A tyrosine on one of the target's helices is the landmark of this site, which also takes in an exposed strand edge and a hydrophobic patch. The target is a nucleotidyltransferase from Curtobacterium, and the binder is a 72-residue minibinder. Every structure and binding outcome here came from computation, not experiment.

Target sequence: MIMRGIVLPAMDGRGLLPPAAHPYLATLEELHERFVVEAPFREQRQRVFDALSLYAALVWDALPSARLRIDGGFITHKTWAAPEDADVVVVYDKPTPPGGLDRVVRASLFTMSDVTAVIANKPAALDKVAVMGGLIDAYPAPADKPALLEYWDRMWSNVTGPGKTLLEGERKGYVEVTNPNAEQ

Starting binder: MKEKVERVAELLLIFFPDFEISIDGDIIKPRNKEGKPLGTVKVEKSSLTIDLDTDDDDDVDDLILNLGPAVR

The two are predicted to dock like this:
């Protein structure tokens, strides 16, 4: 039995999670209560949450130990526009289960632009992917690359205002969700 | 846009910390520590064109998976 440590703190006067050194741990049920039931734009937020819930199940089928770090307008109580999507970083351990990462890629569960590449004389081409009809923006992050994790922590802690303008000096928190069925 | 180019360049440096980056509009031009050009990354509205002459192919798949979303 593992004691659940931290409930999501109250949104601050900005309608944001307060800044923290680490993402706030939460369940999908807690996200639903805070960012759908208690938030403005409930109908659109419910659509985003339904996509997020299914997305998480699909990712965890392939990568059971992955942690989902979630941000974007969905993880705020902003009032000037409904969130169109949830932004998700999939933090995965290596080694993955056999073919696990490939399963996520083939299921179109990572956001992608059209990429044409030649790297070390090896060609590659990837087609654009909009995850869950654009309701999810999803990015991979191997847990053994700390510079990448620090990059995403900085990005997810930044605050933007109307028109996606970065508000310099402003910081906020964001959320991490783990697989409730993960092996202990 | 300018922010997209800067994001792609920053991610490129995460995967290749020894690169020296110059940016010419929408084209990222990495060099090695000796100043040798290593190719280009061209950033467009919804696409990337990557041409890199590097011997290090350990992270190539992870690189592509991280750069492609950055131009969204």

In the starting model, the binder's helix 1 lay against that tyrosine, target Y151. Its strand 4 paired with the target backbone from D114 to A120, and its helix 2 covered the hydrophobic patch. Each step made substitutions in the template, the best binder so far.

## Step 1: D51N

Given D51->N, predicted binding stayed level, and the template was kept. Either side chain only grazed target V118 from strand 4, so the charge probably mattered little.

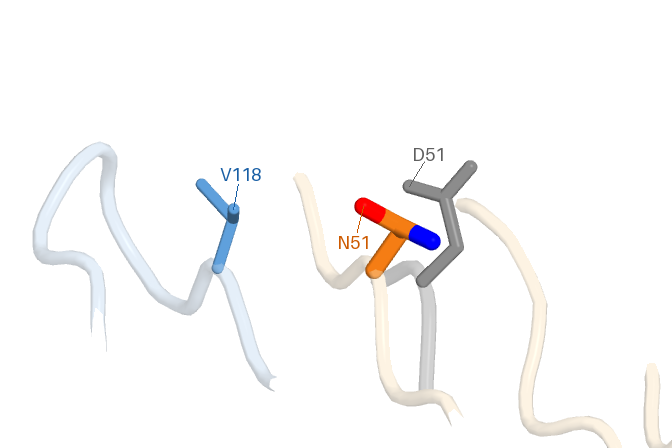
D51->N near target V118, with the old side chain gray, the new one orange and target residues blue. Each close-up shows one of several predicted models, with close polar atoms joined by dashes; the text goes by what most predictions agree on, which may be fewer bonds.

## Step 2: V60I

V60->I was neutral for modelled binding and was not adopted. Valine on helix 2 already rested against target I119, and isoleucine's extra carbon found no new partner.

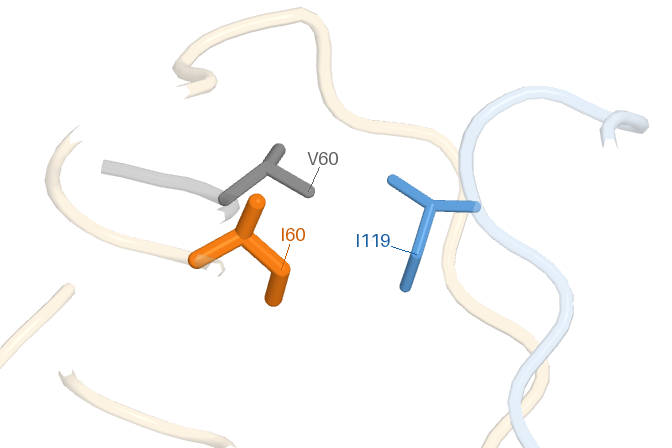
V60->I beside target I119.

## Step 3: D51Y + L52G + R72H

The predicted affinity of D51->Y + L52->G + R72->H came out far behind the template's. The variant could not be placed reliably. Binder L52 had paired with target V118 and A120 and covered I119, while binder R72 had formed a salt bridge with target D137. Flexible glycine may have loosened the strand, but no substitution was isolated.

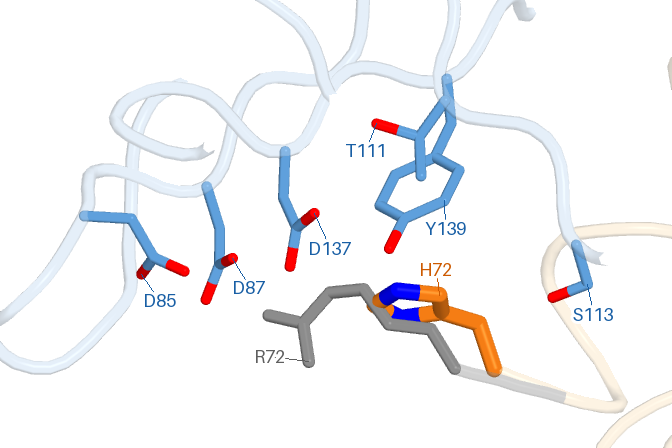
R72->H near target T111, D137 and Y139.

## Step 4: F15D + T49S + G68L

What F15->D + T49->S + G68->L did, basically, was reduce computed binding sharply. On helix 1, position 15 traded packing against target K145 and L148 for a salt bridge to K145, and binder I14 lost target Y151. On helix 2, L68 met target M112, S113 and Y139 but lacked glycine's backbone hydrogen bonding to S113. Either exchange could have been costly; position 49 stayed marginal.

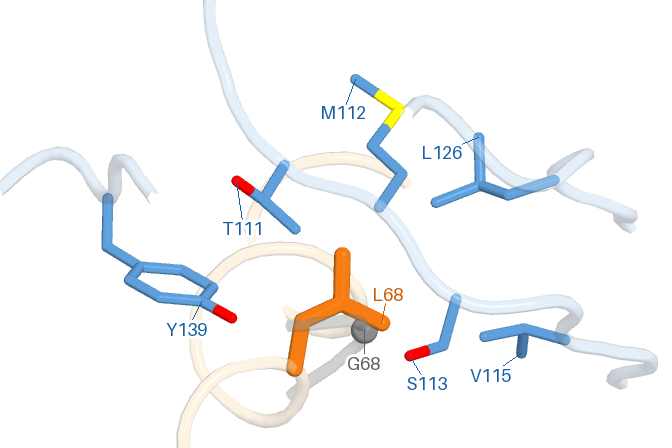
G68->L among target M112, S113 and Y139.

## Step 5: I14E + D57E + L65A

Given I14->E + D57->E + L65->A, predicted binding dropped steeply, and no dependable pose emerged. In the template, I14 touched target A147, L148 and Y151, D57 paired with target K122, and L65 touched target L101 and V105. Charging one hydrophobic position while shrinking another plausibly undermined both helices' packing.

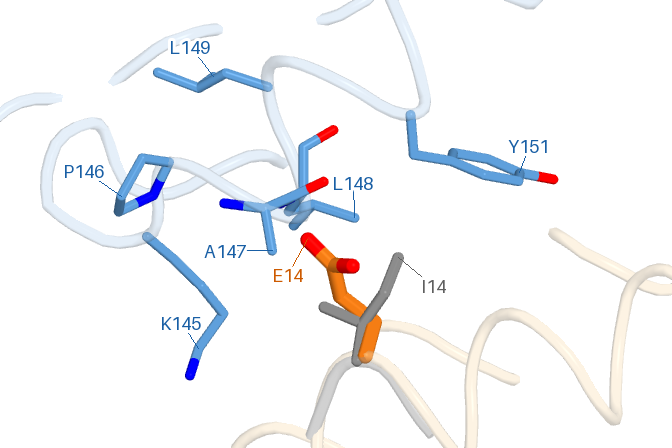
I14->E, laid onto the earlier design's pose, near target A147, L148 and Y151.

## Step 6: P69A

P69->A was favorable for predicted binding and entered the template. Proline had touched target T111, M112 and Y139; alanine kept only Y139, while binder V71 reached target S113. Contacts alone did not explain the gain. Proline lacks the backbone NH that helices use, so alanine may have suited helix 2 better.

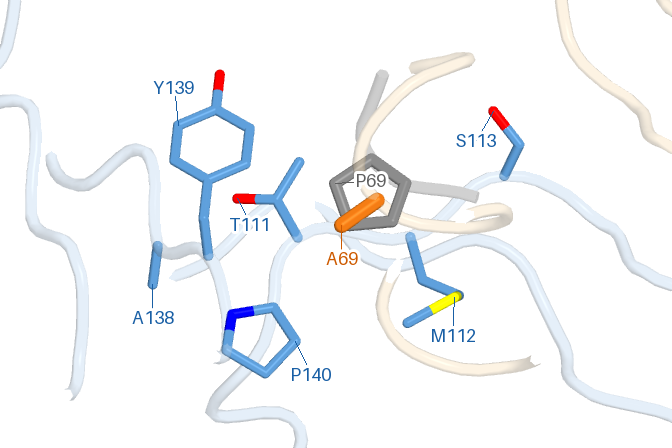
P69->A near target T111, M112 and Y139.

## Step 7: N66Q

Set against the new template, N66->Q came out behind in computed affinity. Asparagine on helix 2 had rested on target P140, whereas glutamine met L148 and W152 instead. With the amide unchanged, the extra length was the likely problem.

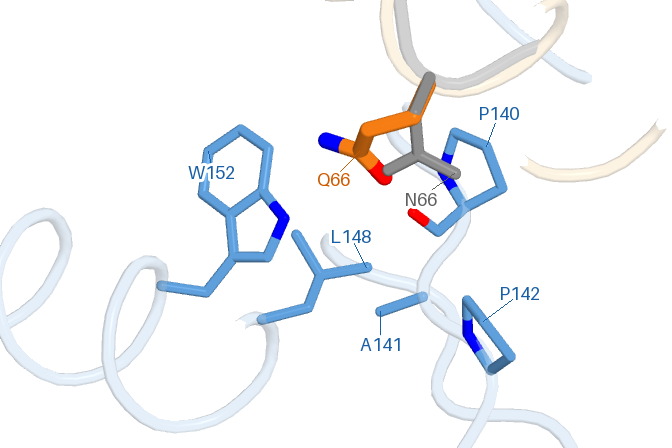
N66->Q among target P140, L148 and W152.

## Step 8: E44S + D61F + V71L

What E44->S + D61->F + V71->L did was boost predicted binding, and all three were carried forward. Binder D61 had lacked a stable partner, but phenylalanine settled against hydrophobic target V105 and M112. Binder N66 also gained a hydrogen bond to the target P140 backbone. Position 44 stayed off the interface and L71 only brushed target S113, making F61 a plausible contributor, though it was never tested alone.

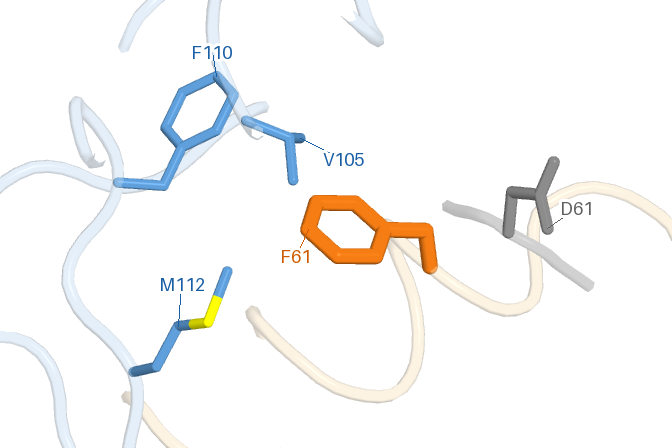
D61->F near target V105, F110 and M112.

## Step 9: I64T

With I64->T, modelled binding fell heavily. Isoleucine on helix 2 had touched target V115, I119 and L126, and threonine lost I119. A smaller side chain bearing a hydroxyl probably fitted these nonpolar surroundings poorly.

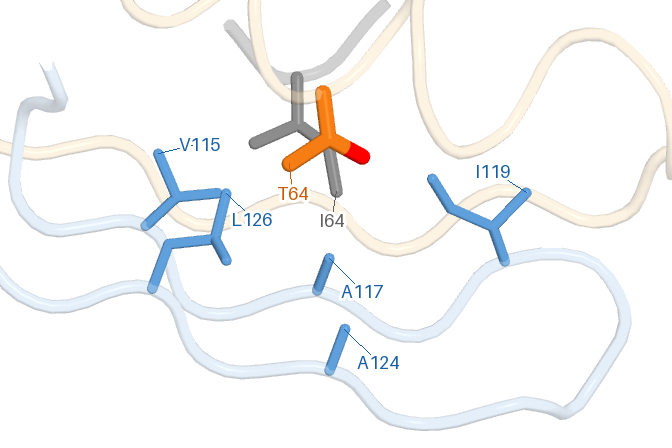
I64->T among target V115, I119 and L126.

## Step 10: I64L

I64->L was favorable for computed binding and joined the template. Leucine kept only target L126, while binder D57 gained packing against target A120. The contacts offered no clear explanation. Read alongside threonine, the result suggested a need for hydrophobic bulk, perhaps helped by leucine's greater preference for helices.

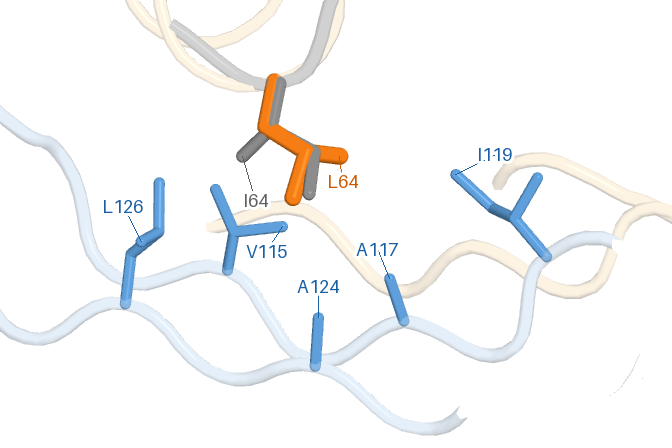
I64->L among target V115, I119 and L126.

## Step 11: R7K + S46D + D51N

The expected affinity of R7->K + S46->D + D51->N came out even with the template, which stayed. Before and after, position 7 skimmed target Y151 and M155, position 46 target S113 and D114, and position 51 target V118. Binder D57 lost its hold on target A120 and K122 at no evident cost.

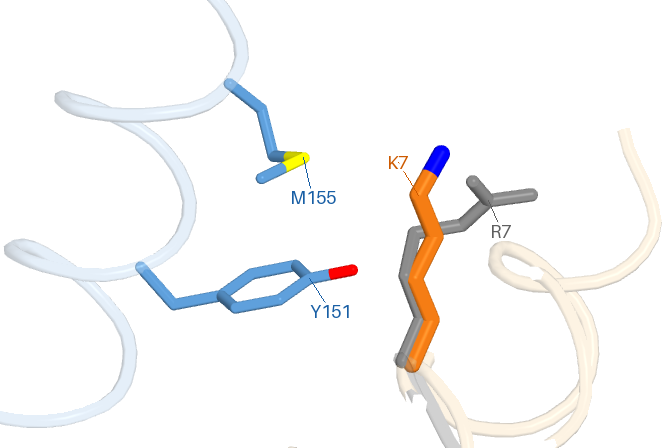
R7->K near target Y151 and M155.

## Step 12: E10R + I50M + R72H

The effect of E10->R + I50->M + R72->H was to reduce predicted binding greatly. Position 10 lost its salt bridge to target R154 and now carried a like charge. Position 72 lost its own, by then made with target D87. Methionine preserved position 50's strand pairing and packing, which pointed toward the charge changes without proving either responsible.

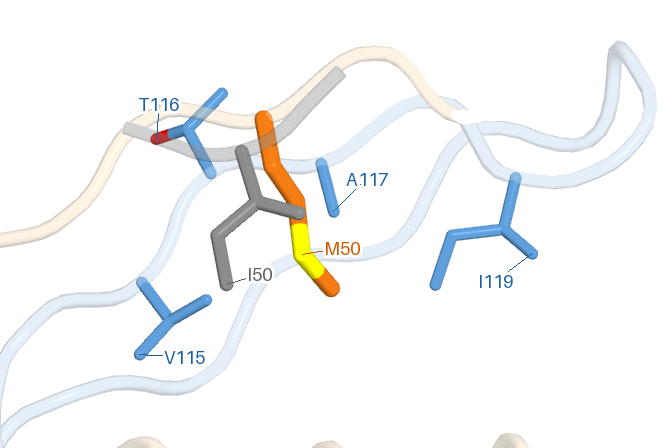
I50->M beside target T116, A117 and I119.

## Step 13: N66L

Given N66->L, computed binding dropped sharply. The template's asparagine hydrogen-bonded to target W152 and the P140 backbone. Leucine, similar in size, kept the packing against target L148 but could form no such bonds. Together with glutamine's result, this suggested that both polarity and reach mattered.

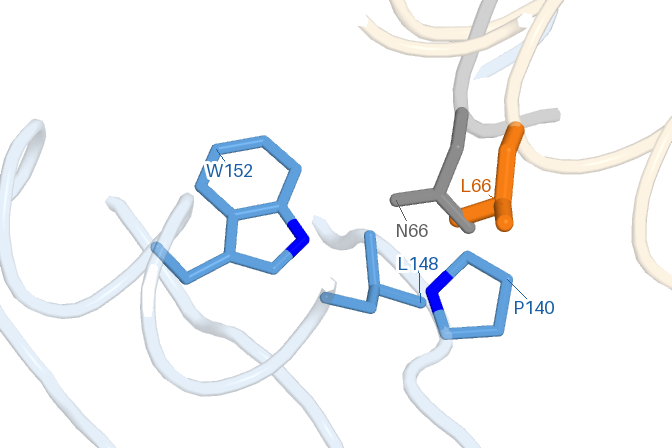
N66->L among target P140, L148 and W152.

## Step 14: S47R + N66L + A69Y

S47->R + N66->L + A69->Y was strongly unfavorable for modelled binding. Tyrosine added target Y151 to alanine's contacts with Y139 and W152, but position 66 again lost its hydrogen bonds. Binder R47 scarcely reached target D114, and binder L48 lost its backbone bond there. Since N66->L was damaging alone, the other substitutions could not be judged.

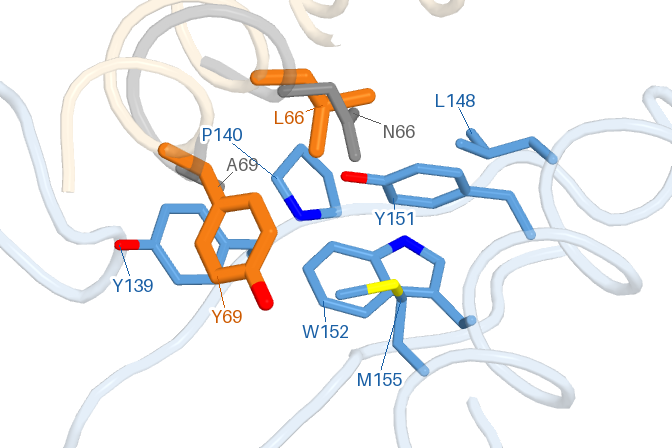
N66->L + A69->Y near target Y139, L148, Y151 and W152.

## Step 15: I14E + F61D + N66Q

In predicted affinity, I14->E + F61->D + N66->Q came out far behind the template. Binder E14 kept only target K145, and binder E10 and L11 lost target Y151. Position 61 gave up target V105 and F110, while Q66 still bonded to target P140 but not W152. Acids probably suited these hydrophobic surfaces badly, though all three changes may have contributed.

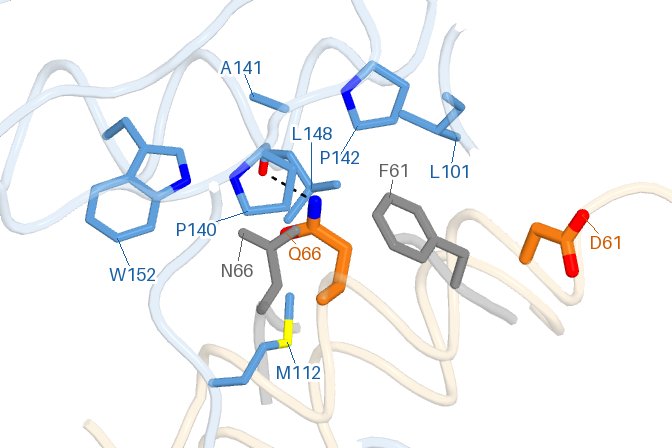
N66->Q + F61->D near target M112, P140, L148 and W152.

## Step 16: L48A

What L48->A did, basically, was cut computed binding severely. Alanine retained the backbone bonds to target D114 and T116 but no longer reached V115, and binder I50 lost target I119. Strand pairing apparently needed side-chain packing to support it.

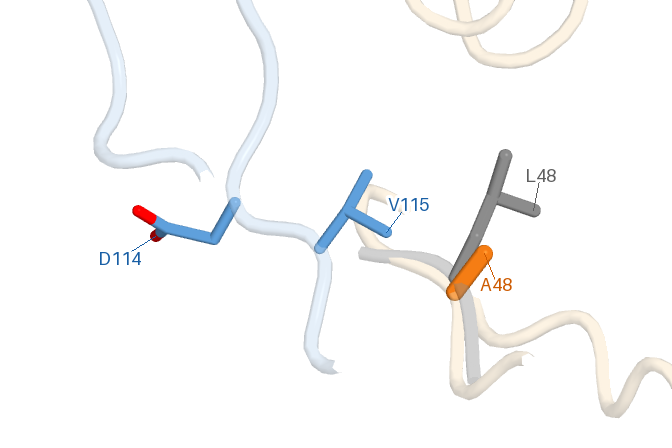
L48->A beside target D114 and V115.

## What the target wants

The best design was the template from step 10, carrying E44->S + D61->F + I64->L + P69->A + V71->L. Its predicted binding was far better than the starting binder's, and its interface was modelled with confidence.

Final binder: MKEKVERVAELLLIFFPDFEISIDGDIIKPRNKEGKPLGTVKVSKSSLTIDLDTDDDDDVFDLLLNLGAALR

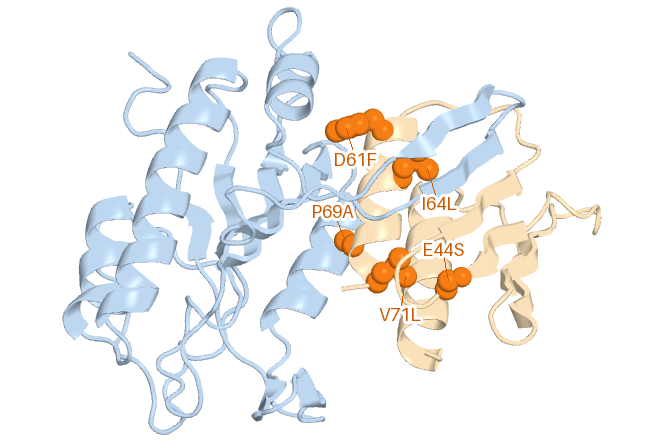
The final complex, with the target pale blue, the binder pale orange and side chains differing from the start as orange spheres.

The predictions favored a binder strand paired with target D114 to A120 through L48, I50 and L52, with enough hydrophobic bulk at 48 to reach target V115. On helix 2, single substitutions supported leucine at 64 against target L126, asparagine at 66 bonding to target P140 and W152, and alanine over proline at 69.

Combined substitutions suggested, less directly, an aromatic ring at 61 over target V105 and F110, hydrophobic residues at 14 and 15 against the target helix bearing L148 and Y151, an acid at 10 facing target R154, and arginine at 72 near target D87.

Binder positions 7, 46, 51 and 60 tolerated the mild changes tried. The predictions disfavored shrinking L48, making position 64 polar, and lengthening or removing the amide at 66, as well as combinations that put acids on hydrophobic contacts or glycine in the paired strand.